Side-chain replacements in a minibinder against a COQ10 START domain protein

The target was the coenzyme Q-binding protein COQ10 START domain-containing protein from a Myxococcales bacterium.

Target sequence: MITSFFALLFAAPPPALPMTADDRLRLERGEVVVRSWKSKRGFPRGLARVVIEAPPERVFRIIDNCNRYRYNMKLVSYSKQLSRKGSVVMCEVVVDLPFPFGSLRSITKGIHTVGPPMWGRKWSLVSGDYQVNAGAWELTRYRGNPKRTLVTYRTHIEPNISLPDFVVASTQKRSLPMMLKGLQDLVVSNLPK

Starting minibinder, 80 residues: VDFSDFLDDLDDDEVDELYEYFSRLIERLRQNASDDSFTPEQREAIRRLLRLLERAGSGASRRRAVSIFQAIALALFISF

In silico complex, binder last:
């Protein structure tokens, strides 16, 4: 029968690829480093990294709290934690598009991890305006330093909007840095002096 | 984020394809609009978008016309 549809629809984020020496140099300069992979059937998978000059616990406080995503995350117009049961956190998020294209709404199920050695949220789609919506925030101490965070953000997202393949490929390279740089700036600007 | 960099990666044929794609989307919205679906302000915005697209004649003016859709593209690749 059809009881396994949700298991078949659970896309996983791509694996975290190892950093190259060039990646490390760029991260030390405060740059966001992006990787993407083509998919035969859809939108590419993406991975982005940045180093934030703050402890992972402080960065995780933002990732863990989806009630405040509408204030803390770029492009989010509405957000709410729908439930929290142990490590399972259900979140509703709306991203507004320019009129007349409406909005993209999702309800995601996340597994939150409290470190050390890793803090994060790994999510998958429960319902919304997406065919596929899965990803992960992974936060670790950068080079063992408890005051520095390596953020790894991984996504496989296929919204219910059809776009030409070349647009899809070009656009991901710009959206991932925007989001990670925004998080970096937010965390750093809120550090106590 | 610098939205202008998005269009710099596209050649003129790709810009024309994107222009035709958004033109079809906007026209479908106009054709499917009813008095109940949109406010008068929203209907006027659709008309302005159609006029903007119709006035674009060449690659440079088409690049300007499609640039207003960059925010859509950026939003498609983030989630939480």
């Amino acid at each position: 029968m059809i009881t396994s549809f949700f298991a078949l629809l659970f896309a996983a984020p791509p694996p975290a690829l190892p950093m190259t020496a060039d990646d490390r140099l760029r991260l030390e300069r405060g740059e966001v480093v992006v990787r993407s992979w083509k998919s035969k059937r859809g939108f590419p998978r993406g991975l982005a990294r940045v180093v934030i000059e703050a402890p992972p616990e402080r960065v995780f406080r933002i990732i863990d709290n989806c009630n405040r995503y509408r204030y803390n995350m770029k492009l989010v117009s509405y957000s709410k934690q729908l439930s929290r049961k142990g490590s399972v956190v259900m979140c509703e998020v709306v991203v507004d598009l320019p009129f007349p294209f409406g909005s993209l709404r999702s309800i995601t199920k996340g597994i939150h991890t409290v470190g050390p050695p890793m803090w994060g949220r790994k999510w998958s789609l429960v319902s919304g305006d997406y065919q596929v919506n899965a990803g992960a925030w992974e936060l670790t101490r950068y080079r063992g330093n408890p005051k520095r965070t390596l953020v790894t953000y991984r996504t496989h997202i296929e919204p219910n909007i059809s776009l030409p393949d070349f647009v899809v490929a070009s656009t991901q390279k710009r959206s991932l840095p925007m989001m990670l740089k925004g998080l970096q700036d937010l965390v750093v600007s809120n550090l106590p002096k | 984020v610098d939205f202008s960099d998005f269009l710099d990666d596209l050649d003129d044929d790709e810009v024309d394809e994107l222009y035709e794609y958004f033109s079809r989307l906007i026209e479908r919205l106009r054709q499917n609009a009813s008095d109940d679906s949109f406010t008068p302000e929203q209907r006027e915005a659709i008309r302005r978008l159609l006029r903007l697209l119709e006035r674009a004649g060449s690659g440079a003016s088409r690049r300007r016309a499609v640039s207003i859709f960059q925010a859509i593209a950026l939003a498609l690749f983030i989630s939480f």

All structures and binding outcomes here were predicted by computation, and none was measured in an assay.

The first variant made the binder loop replacements Leu10Ala and Phe80Gln. The old contacts were unknown, since the starting design could not be placed reliably on the target. By the model's reckoning, the variant was a stronger binder, and it became the baseline. Ala10 grazed target Arg174, while Gln80 lay against target Trp123 and made a backbone hydrogen bond to target Thr108. A polar terminus may have suited this site, though neither replacement was tested alone.

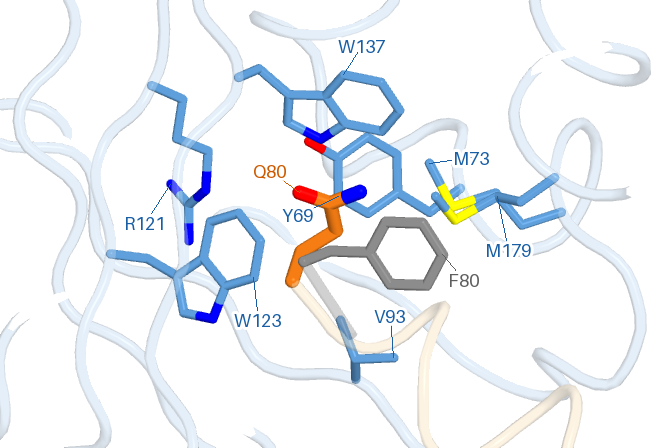
Phe80Gln, with the old side chain gray, the new one orange, and target residues including Arg121, Trp123 and Trp137 blue. Only one of the repeated predictions is pictured each time, with dashes for its possible hydrogen bonds; some don't hold up in repeat predictions, and the text doesn't count them.

Gln70Met, Leu76Ala and Ser79Ala came next. Gln70 had no lasting partner, Leu76 rested on target Phe43 and Pro159, and Ser79 brushed target Trp123 and Tyr153. Interaction with the target was predicted to be disfavoured, and the baseline stayed. The variant had no dependable placement, so contacts could not single out a cause.

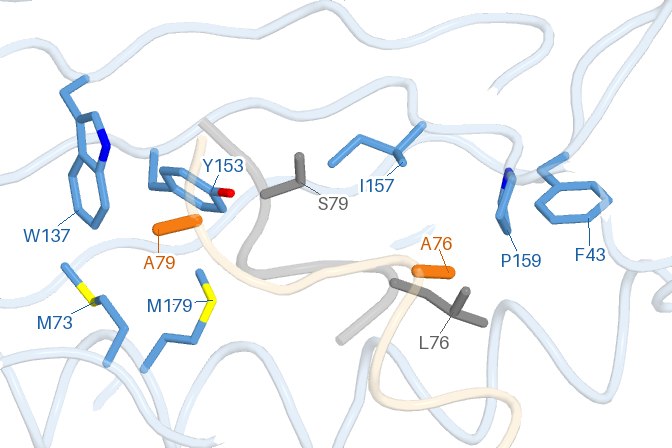
Ser79Ala and Leu76Ala near target Phe43, Trp137, Tyr153 and Pro159.

Ile72Met and Ile78Val altered one side chain lying on target Pro98 and Phe101 and another on target Met73. The pair reduced predicted affinity and was dropped. No clear binding geometry emerged, leaving the cost of these conservative changes unexplained.

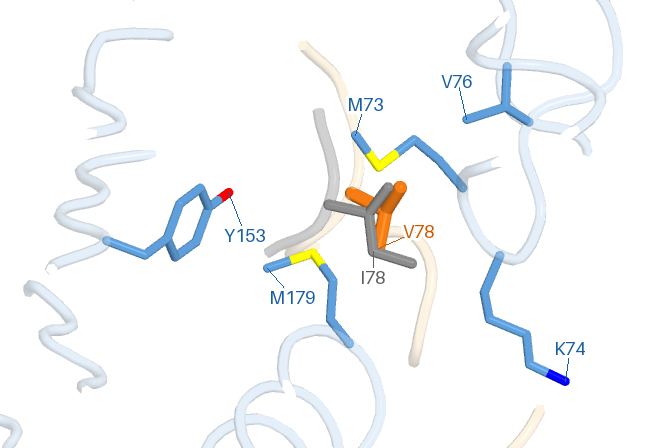
Ile78Val near target Met73, Val76 and Met179.

Another variant combined Leu7Phe, Glu14Gln, Leu18Ile and Phe77Leu. Leu7 touched target Arg174, and Glu14 hydrogen-bonded to target Ser170 and paired with target Lys173 and Arg174. Leu18 met target Phe166 and Val167, while Phe77 met target Gln172 and Ser175, with a backbone hydrogen bond to target Tyr153. The model rated this a far weaker binder, and it was discarded. It could not be positioned with confidence. Losing the ring at position 77 was one plausible cause among several.

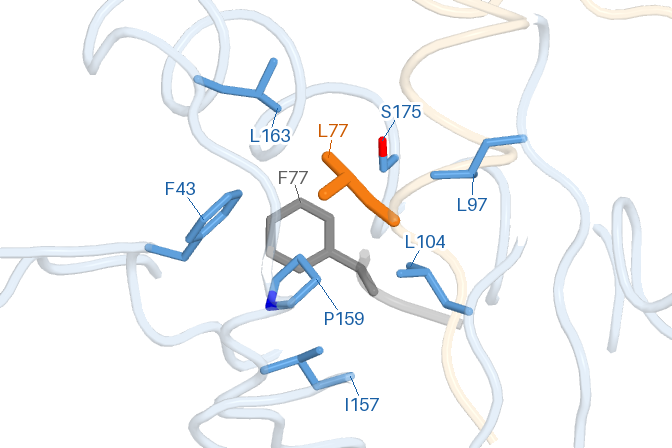
Phe77Leu, with the variant laid onto the earlier design's pose, near target Ile157, Pro159 and Ser175.

In helix 1, Glu17Arg and Phe22Trp replaced residues that respectively leaned on target Phe166 and skimmed target Val167. Interaction was predicted to be essentially unaffected, so the baseline stood. Arg17 still met target Phe166, suggesting that charge mattered little there. Trp22 covered target Phe101 and Val167, a gain perhaps offset by binder Ala71 leaving target Leu75.

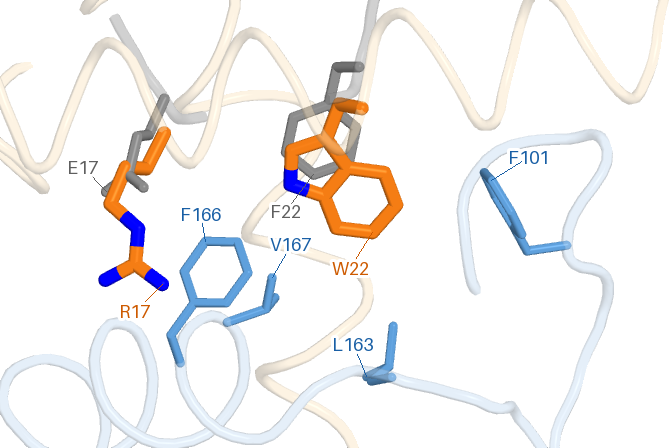
Phe22Trp and Glu17Arg with target Phe101, Leu163, Phe166 and Val167.

Ala10Pro, Phe38Asn and Phe77Tyr followed. Ala10 lightly touched target Arg174, Phe38 sat on target Phe99, and Phe77 had its contacts with target Tyr153, Gln172 and Ser175. The replacements greatly reduced computed affinity and were not kept. No reliable complex remained. Proline restricts a loop, asparagine gives up aromatic packing, and a tyrosine hydroxyl is costly to bury, so any of them could have contributed.

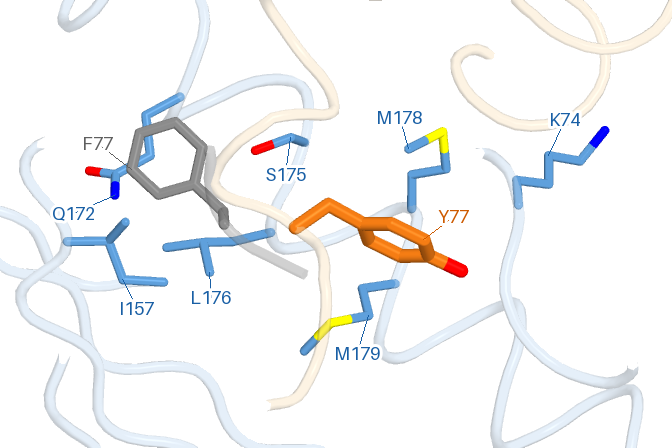
Phe77Tyr among target Ile157, Gln172, Ser175 and Leu176.

In helix 3, Ala73Leu and Ala75Gly changed alanines that touched target Thr171 and Val95, respectively. The variant was modelled as a far stronger binder and became the baseline. Leu73 reached target Phe101, while Gly75 only skirted target Leu75, Val95 and Leu97. Binder Gln70 gained a hydrogen bond to target Ser170, and binder Leu74 a backbone one to target Ser175. More hydrophobic bulk at one position and less at the other may have seated the helix better.

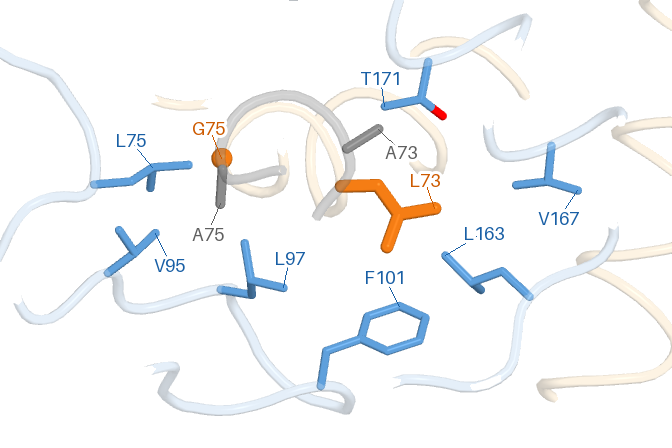
Ala73Leu and Ala75Gly with target Leu75, Val95, Phe101 and Thr171.

Leu29Trp and Gln42Met changed residues resting on target Pro100 and Phe99, respectively. Interaction was predicted to be strongly disfavoured, and the baseline held. Both contacts survived, and Trp29 added target Phe101. However, binder Phe38 left target Phe99, binder Leu76 left target Leu97, and binder Phe77 lost its backbone bond to target Tyr153. The bulky indole may have pushed the binder out of register.

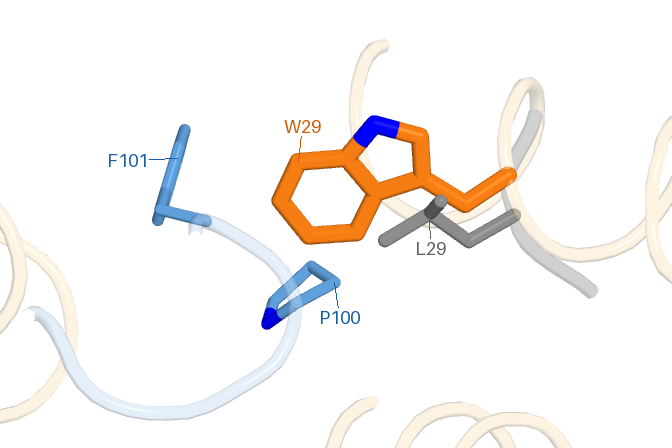
Leu29Trp beside target Pro100 and Phe101.

Phe6Tyr, Ile72Met and Ser79Ala were then combined. Phe6 lay along target Arg174 with a backbone hydrogen bond, and Ile72 covered target Pro98 and Phe101. Ser79 hydrogen-bonded to target Trp137 and also touched target Tyr153 and Met179. The set enhanced predicted affinity and was carried forward. Tyr6 added target Met178, Met72 kept the same partners, and Ala79 nestled among target Trp123, Trp137 and Tyr153, making a backbone hydrogen bond to the tyrosine. A methyl group plausibly suited those rings, though Ala79 and Met72 had each appeared in an earlier losing combination.

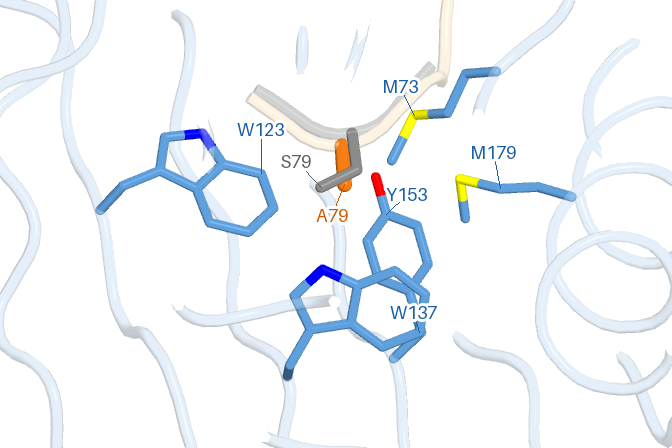
Ser79Ala among target Trp123, Trp137, Tyr153 and Met179.

The next variant carried Leu49Phe and Ile78Val. Leu49 had only glancing contact with target Pro100, and Ile78 sat against target Leu75 and Val76. The model judged it a weaker binder, and it was set aside. Phe49 reached target Pro98 and Phe101, and Val78 met target Met73 and Val76. Distant losses may have outweighed this: binder Tyr6 stopped packing against target Arg174 and Met178, and binder Glu14 lost its salt bridge to target Lys173.

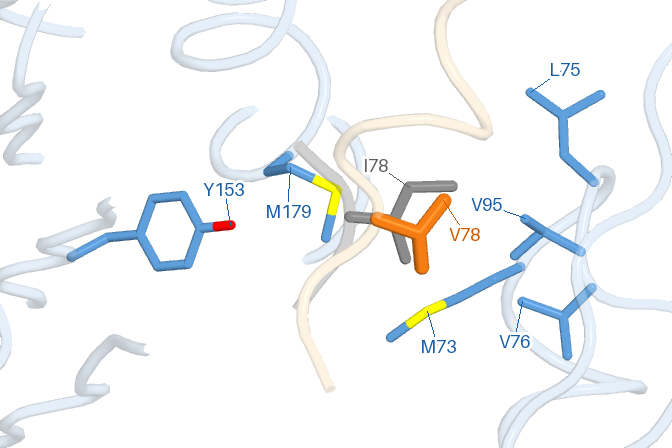
Ile78Val beside target Met73, Leu75 and Val76.

Leu25Arg and Leu49Tyr were tried with Ile78Val. Leu25 lay on target Phe101, Leu49 brushed target Pro100, and Ile78 met target Leu75 and Val76. Interaction was predicted to be favoured, and this became the baseline. Arg25 kept target Phe101 and hydrogen-bonded to the backbone of target Ser162. Tyr49 pressed on target Phe99 and bonded to its backbone, while Val78 retained target Val76. Since valine had also featured in losing variants, the new hydrogen bonds seemed the likelier source of the gain.

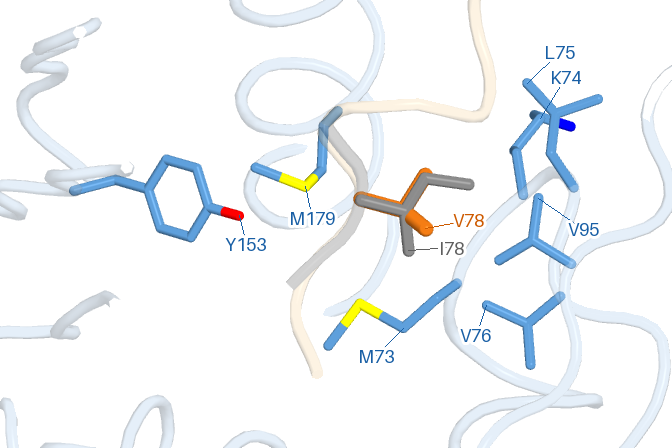
Ile78Val with target Lys74, Leu75, Val76 and Met179.

Asp36Leu changed a loop residue with no persistent target contact. Alongside it, Gln70Met changed one that hydrogen-bonded to target Ser170 and Arg174 and touched target Thr171. The pair was about neutral for predicted affinity and was not adopted. Leu36 found no partner, and Met70 lay on target Ser170 and Thr171. That packing, with a salt bridge from binder Asp9 to target Arg174, may have compensated for the lost hydrogen bonds.

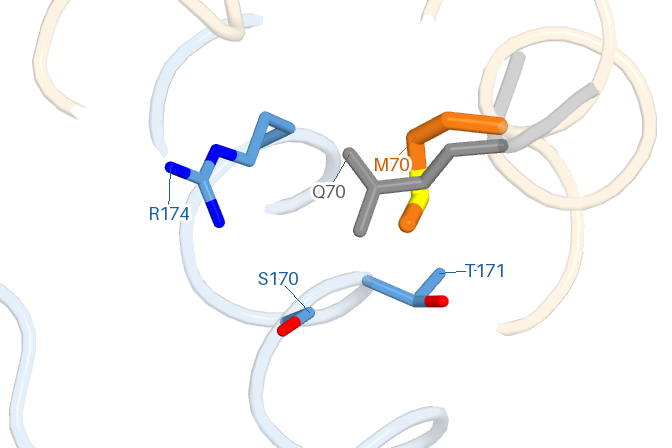
Gln70Met facing target Ser170, Thr171 and Arg174.

Tyr6Phe and Gln42Ser followed. In this baseline Tyr6 had no stable partner, and Gln42 rested on target Phe99. By the model's estimate the variant was a far weaker binder, and it was dropped. Phe6 met target Arg174 and Ser42 still touched target Phe99, so local contacts explained little. Losses elsewhere suggested a wider shift: binder Leu29 left target Phe99, binder Gln70 stopped packing against target Thr171, and binder Ala79 lost its backbone bond to target Tyr153.

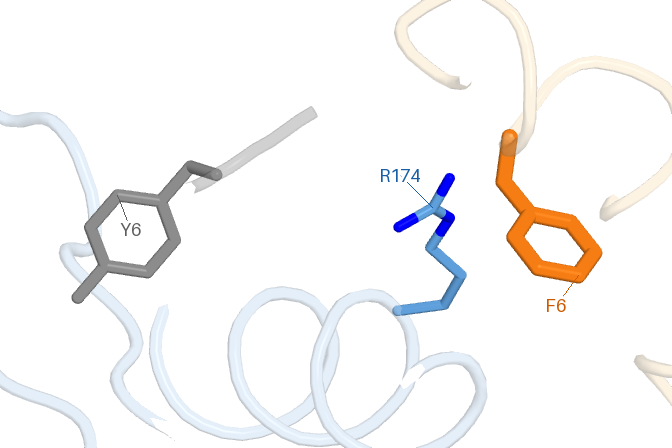
Tyr6Phe beside target Arg174, with the old binder laid onto the new pose.

Glu14Leu, Pro40Glu, Ser67Lys and Leu76Ala came together. Glu14 bonded to target Ser170 and Lys173, Pro40 had no regular partner, Ser67 hydrogen-bonded to target Arg174, and Leu76 touched target Leu97 and Pro159. Interaction was computed to be favoured, and all four entered the baseline. Leu14 grazed target Phe166 and Ser170, Glu40 stayed free, and Ala76 kept target Pro159. Lys67 lay along target Arg174, retaining the backbone bond. Binder Asp5 gained a salt bridge to that arginine, and binder Tyr6 settled on target Ser170 and Lys173. This rearrangement may have repaid the lost contacts.

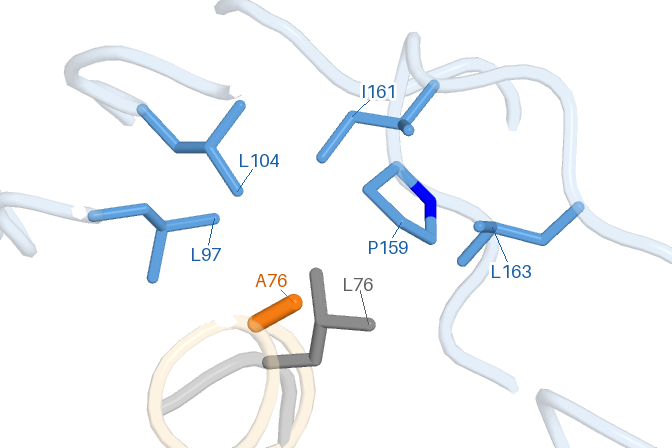
Leu76Ala near target Leu97, Leu104 and Pro159.

Tyr6Trp, Arg25Trp and Met72Phe introduced large aromatic side chains. Tyr6 touched target Ser170 and Lys173, Arg25 engaged target Phe101 and Ser162, and Met72 covered target Pro98 and Phe101. The replacements reduced predicted affinity and were not kept. The rings found no new partners, Trp25 lacked the hydrogen bond to target Ser162, and binder Leu73 left target Leu163. The added bulk apparently brought nothing to offset those losses.

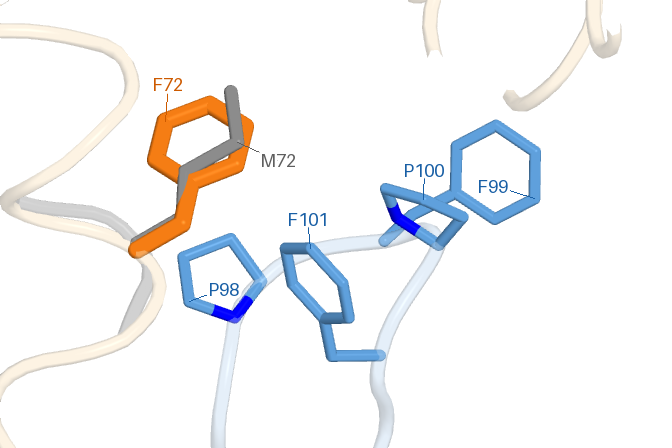
Met72Phe against target Pro98, Phe99, Pro100 and Phe101.

The best design carried Phe6Tyr, Leu10Ala, Glu14Leu, Leu25Arg, Pro40Glu, Leu49Tyr, Ser67Lys, Ile72Met, Ala73Leu, Ala75Gly, Leu76Ala, Ile78Val, Ser79Ala and Phe80Gln. It was predicted to bind far better than the start, with a confidently modelled interface.

Final sequence: VDFSDYLDDADDDLVDELYEYFSRRIERLRQNASDDSFTEEQREAIRRYLRLLERAGSGASRRRAVKIFQAMLLGAFVAQ

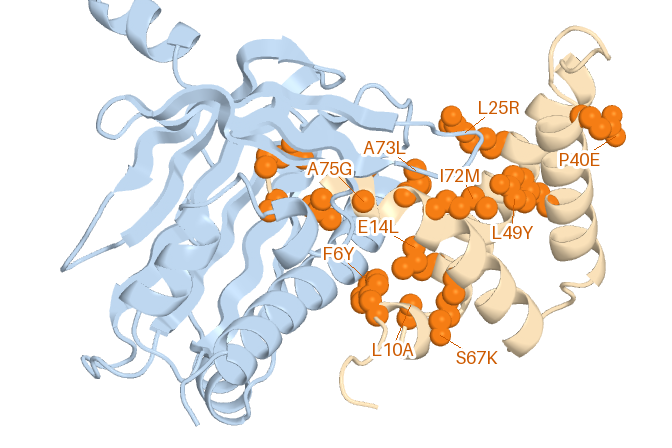
The final complex, with the target pale blue, the binder pale orange, and side chains that differ from the start as orange spheres.

The predictions favoured an interface built around the binder's helix 3 and tail. Flexible hydrophobic Met72 and Leu73 covered target Phe101, positions 75 and 76 were small, and aromatic Phe77 lay among target Ile157, Pro159 and Val168. In the tail, small Ala79 fitted against target Trp137 and Tyr153, and polar Gln80 hydrogen-bonded to target Ser106, Tyr130 and Asn133.

Around this core, they favoured side chains that both pack and hydrogen-bond: binder Arg25 and Tyr49 to exposed target backbone, and binder Gln70 to the target helix. Binder Phe38, Gln42 and Ile46 helped enclose target Phe99, while acidic Asp5, Leu7 and Lys67 of the binder surrounded target Arg174.

They disfavoured combinations with tryptophan at binder position 6, 25 or 29, phenylalanine at 49 or 72, leucine or tyrosine at 77, or shorter polar residues at 38 or 42. Every variant held several replacements, so these preferences remained inferences about combinations.